# Side-chain swaps in a minibinder for a Brevundimonas DUF3088 protein

The target was a DUF3088 domain-containing protein from an unclassified Brevundimonas.

Target sequence: MTDRLFLLNPGWTDEQGGPWYCPAGAVLEGVLAFYPDLKTQLDITRLDHPRPRLPVVELVGEAHQSCPILVLDETFDWPEARTSETTGKRFLQDQAIIPYLAARYGIGLPHP

Starting binder sequence: DSSAEKYLEELMSRIEAALRAGDRREAEKLANLFLTFLDKVYRDREISGRIYRRFYERVMEAMQ

A model of the two together, with the target as the first chain:
């Protein structure tokens, strides 16, 4: 069992223009670059921007498909994780992922 | 139309279909998911405040 991180591939366009990247996702990509051991400790999947994002929807439901999202393997106790109301799986999104990674995997924290 | 706005329309259609079928419990479940998604995409700036209010009012009216 492994913590599962979903990120968005950059480069999409939409009605507002582009090409875009996800700012919150870029933070996680930077963390992976700084702490490359995470690449073997996490199950990392990169998805294209259009919805539905089916691998995420299957794990945590339609309401929680925004990325970055970390779906927990639930072998490391983290009371602050959210619980999917449709599947019961535990997850974290955006900057809330970082304190969990620091506690479980020992990476650094962003400077205040 | 953003990707978020298109998906909100799809969810709203499913709420309306559940209501037409008389399945109020399914409609309430879908409405809660809809509102959770709506709040997240608004916080992420994928939709404007005008679009947020339009969908919020629409689901509230449907669930009366």
């Amino acid at each position: 069992m492994t913590d599962r991180l979903f990120l968005l591939n950059p480069g999409w366009t939409d009605e507002q223009g582009g090409p875009w990247y996800c700012p919150a996702g870029a933070v996680l990509e930077g963390v992976l670059a700084f702490y490359p051991d995470l690449k073997t400790q996490l199950d990392i999947t990169r998805l294209d921007h259009p919805r539905p994002r089916l691998p995420v929807v299957e794990l945590v439901g339609e309401a929680h498909q925004s990325c970055p999202i970390l779906v927990l393997d639930e072998t490391f106790d983290w009371p602050e994780a959210r619980t999917s109301e449709t599947t019961g799986k535990r997850f974290l999104q955006d900057q809330a992922i970082i304190p969990y990674l620091a506690a479980r995997y020992g990476i650094g924290l962003p400077h205040p | 139309d953003s990707s978020a706005e298109k998906y909100l329309e799809e969810l709203m259609s499913r709420i309306e279909a559940a209501l037409r079928a008389g399945d109020r419990r399914e409609a309430e479940k879908l409405a809660n998911l809809f509102l959770t998604f709506l709040d997240k995409v608004y916080r992420d700036r994928e939709i404007s405040g005008r679009i947020y209010r339009r969908f919020y009012e629409r689901v509230m009216e449907a669930m009366q």

All structures and binding effects described here were inferred by computation, and none was observed experimentally.

## Glu46 to Trp

The starting binder served as the first template. Its loop residue Glu46, which formed a salt bridge with target Arg51, was swapped for Trp. Predicted affinity decreased sharply, and the variant could not be placed reliably on the target. A bulky, neutral ring probably could not replace the charge pairing.

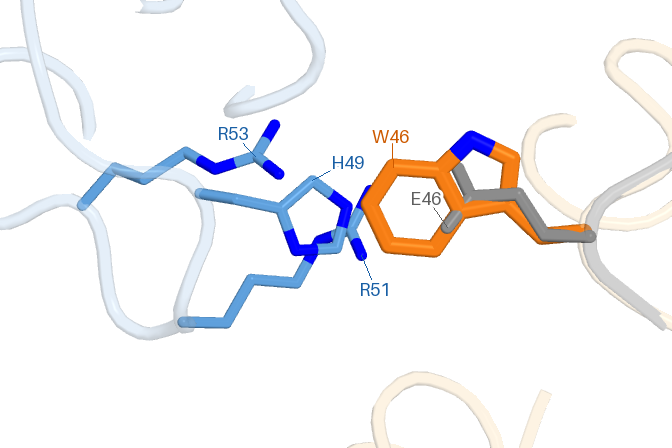
Glu46 to Trp, overlaid on the template's pose, with the old side chain gray, the new one orange, and target His49, Arg51 and Arg53 blue. Each close-up shows one of several predicted models, with close polar atoms joined by dashes; the text goes by what most predictions agree on, which may be fewer bonds.

## Ser3 to Asp and Glu46 to Gln

Binder Ser3, which grazed target His49, Pro50 and Arg51, became Asp, while Glu46, the partner of Arg51, became Gln. This variant scored far below the template and had no dependable binding mode. Gln keeps Glu's shape without its charge, again suggesting that the acid mattered, although Asp3 may have contributed.

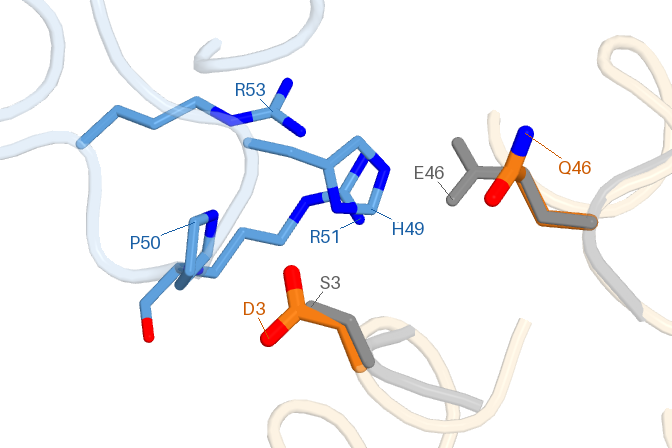
Ser3 to Asp and Glu46 to Gln on the template's pose, near target His49, Pro50, Arg51 and Arg53.

## Tyr7 to Phe

In the binder's first helix, Tyr7 lay against target Arg51 and Pro52 and hydrogen-bonded to Glu62. Swapping it for Phe caused a large predicted loss and left the complex uncertain. Only the hydroxyl had been removed, which implicated the hydrogen bond.

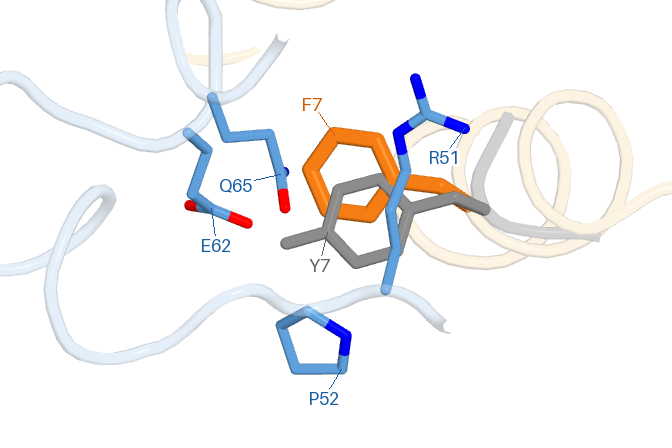
Tyr7 to Phe on the template's pose, with target Arg51, Pro52, Glu62 and Gln65.

## Leu33 to Thr

Leu33, in the binder's second helix, touched target Ala63 and Glu85 and was changed to Thr. The predicted gain was large, and this variant became the template. Thr33 rested against target Glu62 and Ala63. Elsewhere, binder Ser3 gained a hydrogen bond to the target's Arg51 backbone, and binder Phe37 reached target Gln65. The shorter side chain may have let both helices settle more favorably.

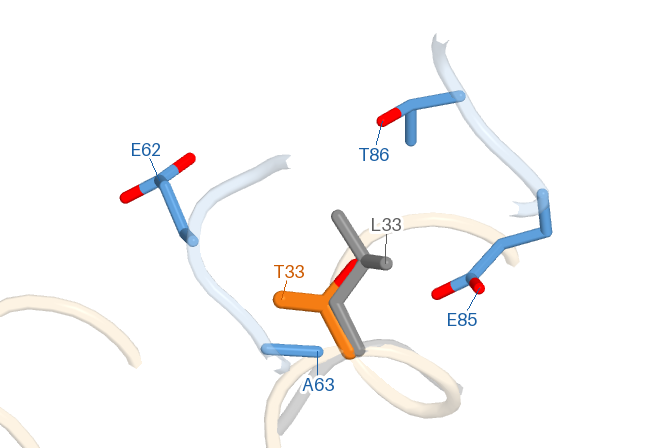
Leu33 to Thr, with target Glu62, Ala63, Glu85 and Thr86.

## Lys40 to Glu

Binder Lys40, on the second helix, contacted target Ser66 and formed a salt bridge with Asp94. When it was swapped for Glu, predicted affinity increased, and the swap was carried forward.

Glu40 formed a salt bridge with target Arg51, nestled against His64, Gln65 and Ser66, and hydrogen-bonded to Gln93 and the backbone of Gln65 and Ser66. Binder Asp44 also paired with Arg51, and binder Ser3 packed against target Pro50 and Arg51, although Tyr7 lost its Arg51 contact. Like charges were no longer close between binder Arg43 and target Arg82, or binder Asp44 and target Asp94. This network apparently outweighed the original salt bridge.

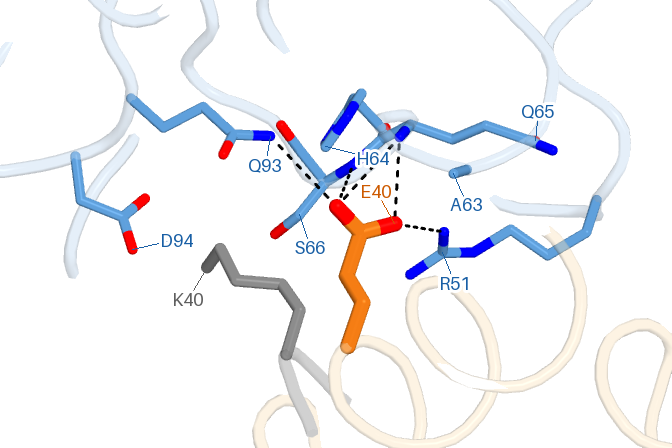
Lys40 to Glu, with target Arg51, Ala63 through Ser66, Gln93 and Asp94.

## Arg14 to Lys

Arg14, on the binder's first helix, paired with target Glu62 and was replaced by Lys. The predicted effect was negative. Lys14 kept the salt bridge, so the contacts did not explain the loss, though arginine's broader charged group may engage a carboxylate better.

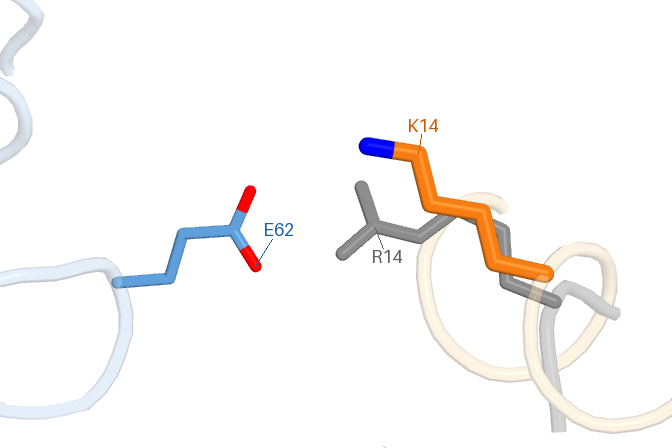
Arg14 to Lys beside target Glu62.

## Ser3 to Val

Binder Ser3, now touching target Pro50 and Arg51 and hydrogen-bonded to the latter's backbone, became Val. The variant scored far below the template. Val3 retained only Pro50, while binder Tyr7 and Phe37 lost their packing against target Glu62 and Gln65, respectively. Serine's small hydroxyl probably helped anchor the start of the first helix.

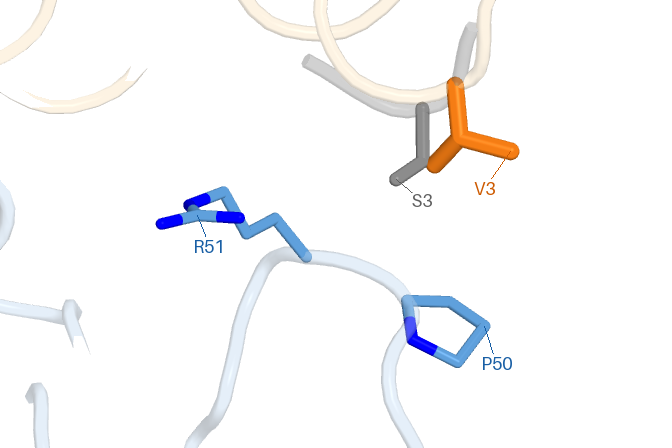
Ser3 to Val, with target Pro50 and Arg51.

## Asp1 to Arg and Glu10 to Tyr

The binder's terminal Asp1, which brushed target Glu15, became Arg, and Glu10, a first-helix residue with no lasting target contact, became Tyr. The predicted effect was positive, and both swaps entered the template. Arg1 made a backbone hydrogen bond with Glu15, Tyr10 lightly touched target Glu62, and binder Arg45 lost a backbone hydrogen bond with target Gln16. Removing acids near target glutamates may have helped, but neither swap was tested alone.

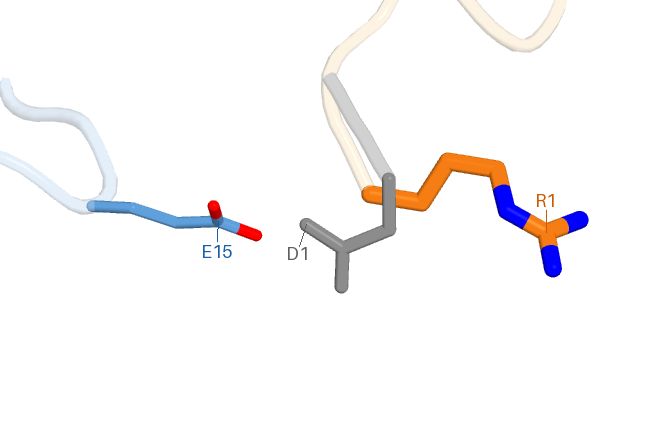
Asp1 to Arg beside target Glu15.

## Val41 to Trp

Val41, on the binder's second helix, had only marginal contact with target Arg51. Replacing it with Trp brought a large predicted loss, with no well-defined bound position. The indole may have crowded the salt bridges around Arg51.

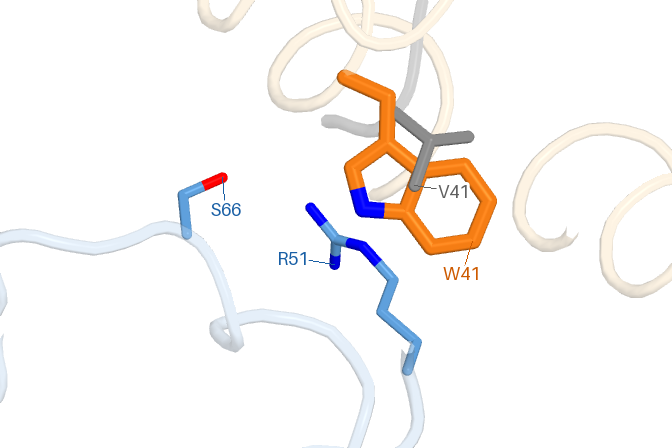
Val41 to Trp, with target Arg51 and Ser66.

## Thr33 to Glu

Binder Thr33, seated against target Glu62 and Ala63, was swapped for Glu. Predicted affinity decreased. Glu33 touched target Thr86 instead, and binder Leu11 gained contact with Glu62. Given the earlier result with Leu, this site seemed to prefer a short side chain; repulsion from Glu62 may also have played a part.

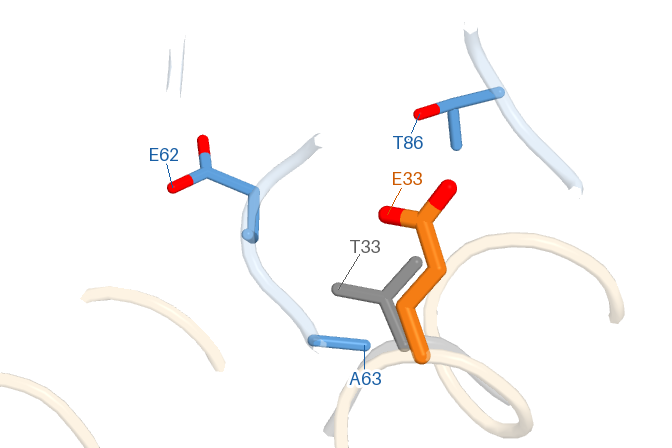
Thr33 to Glu, with target Glu62, Ala63 and Thr86.

## Glu46 to Lys

In the current template, Glu46 lay against target His49 and formed salt bridges with Arg51 and Arg53. Changing it to Lys had a strongly negative predicted effect, and no reliable complex emerged. Lys would be expected to repel both arginines, but the losses with neutral replacements suggested that removing the acid was itself costly.

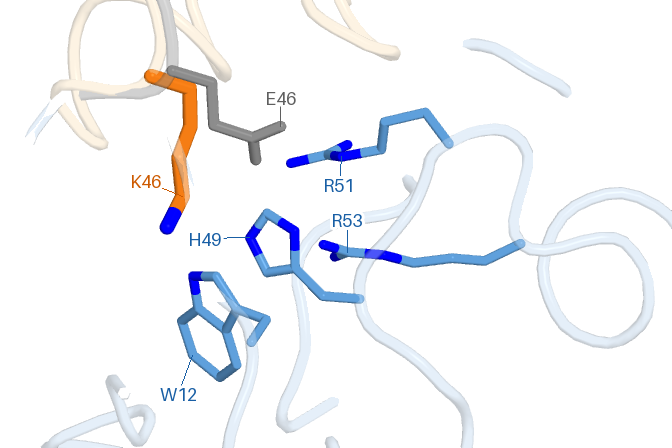
Glu46 to Lys on the template's pose, with target Trp12, His49, Arg51 and Arg53.

## Tyr7 to Asn

Binder Tyr7, packed against target Pro52 and Glu62 and hydrogen-bonded to the latter, became Asn. Predicted affinity fell steeply, and the binder's placement was unresolved. Asn can donate hydrogen bonds but probably lacked tyrosine's reach and packing surface.

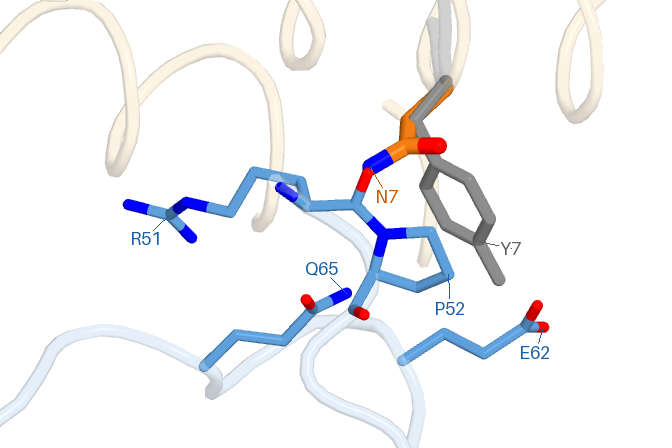
Tyr7 to Asn on the template's pose, near target Arg51, Pro52, Glu62 and Gln65.

## Phe37 to Tyr and Glu40 to Arg

Binder Phe37, which leaned on target Arg51 and Gln65, became Tyr, while Glu40, which engaged target Arg51, His64 through Ser66 and Gln93, became Arg. The pair scored far below the template, without a trustworthy docking geometry. Arg40 plausibly disrupted the network around Arg51, but the effect of Tyr37 could not be separated.

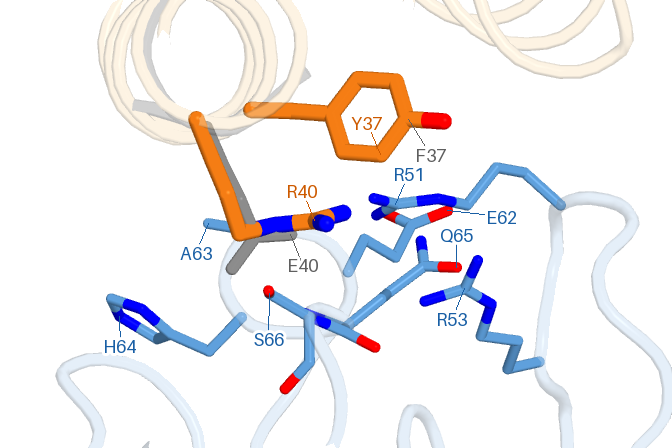
Phe37 to Tyr and Glu40 to Arg on the template's pose, with target Arg51, Arg53 and Glu62 through Ser66.

## Tyr7 to Ile

Ile next replaced binder Tyr7 at its contact with target Pro52 and Glu62. A large predicted loss followed. Ile7 touched target Arg51 and Pro52 but not Glu62. Binder Thr33 lost its contacts, Phe37 shifted from target Gln65 to Ala63, and binder Val41 and Glu46 gained packing against Arg51. The rearranged packing apparently could not compensate for the missing hydrogen bond.

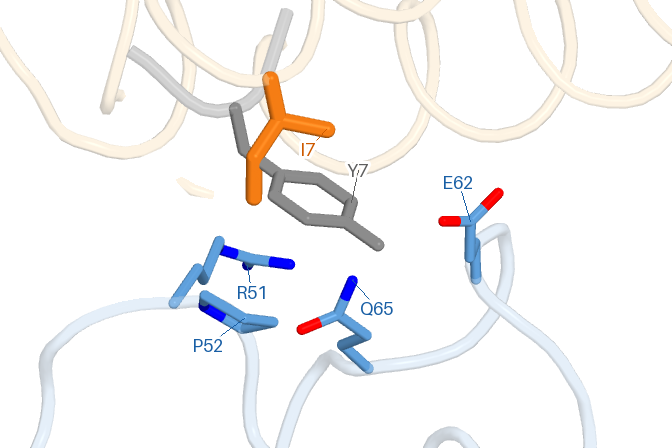
Tyr7 to Ile, with target Arg51, Pro52, Glu62 and Gln65.

## Ser3 to Phe and Thr36 to Phe

Binder Ser3, beside target Pro50 and Arg51, and second-helix Thr36, against target Ala63, both became Phe. Predicted affinity decreased greatly, and the bound arrangement was uncertain. Either ring may have been too bulky, and Phe3 also lacked serine's hydroxyl.

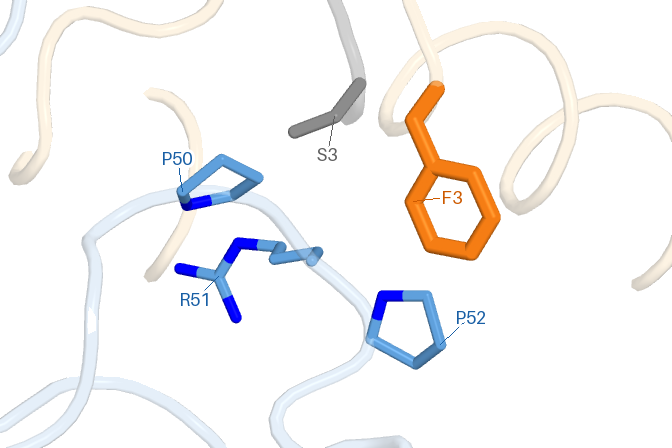
Ser3 to Phe, with target Pro50, Arg51 and Pro52.

## Tyr7 to Trp and Arg53 to Glu

Binder Tyr7, the partner of target Pro52 and Glu62, became Trp. The binder's own Arg53, on the third helix and without persistent target contact, became Glu. This variant scored far below the template. Trp7 kept only Pro52, and Glu53 remained unengaged. Losing Glu62 was the likelier cause, in line with the other Tyr7 swaps, though an effect of Glu53 was not excluded.

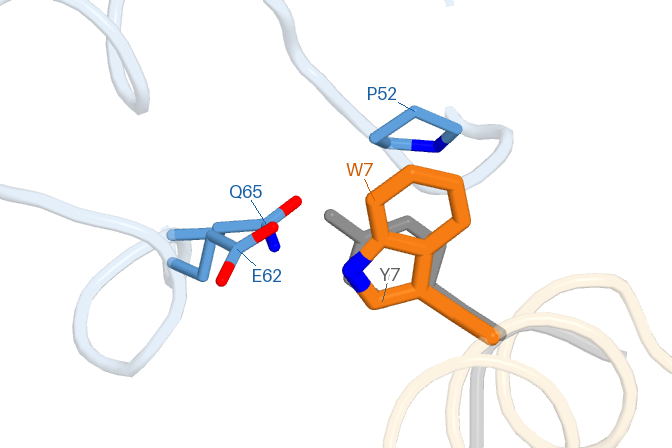
Tyr7 to Trp, with target Pro52, Glu62 and Gln65.

## The final template and the target's preferences

The best variant combined Asp1 to Arg, Glu10 to Tyr, Leu33 to Thr and Lys40 to Glu. Its predicted affinity was far above that of the starting binder, and its interface was modelled with confidence.

Final binder sequence: RSSAEKYLEYLMSRIEAALRAGDRREAEKLANTFLTFLDEVYRDREISGRIYRRFYERVMEAMQ

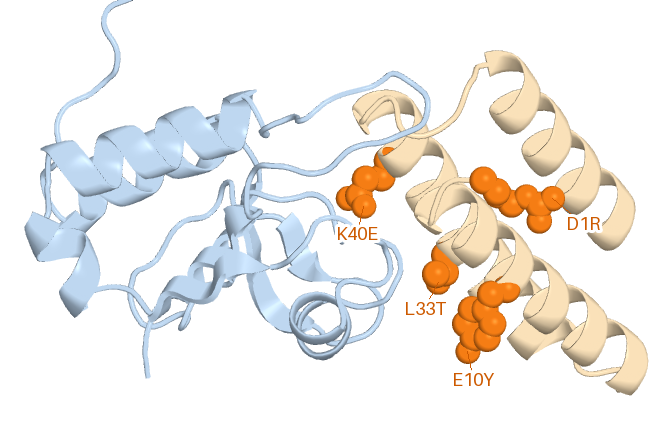
The final complex, with the target pale blue, the binder pale orange and side chains differing from the start as orange spheres.

The predictions favored a binder that surrounded target Arg51 with acids at positions 40, 44 and 46, with Glu40 also bonding to the backbone of target Gln65 and Ser66. Target Glu62 was best served by Tyr at binder position 7, offering both a ring and a hydroxyl, and by Arg at 14. Small side chains suited the close approaches to the target's loops, with Ser at 3 and Thr at 33. Binder Thr36 and Phe37 supplied packing but were never varied alone, and Arg1 and Tyr10 were supported only as a pair. The predictions argued against neutral or positive residues at 46, positive charge at 40, replacing Tyr7, and added bulk at 3, 33 or 41.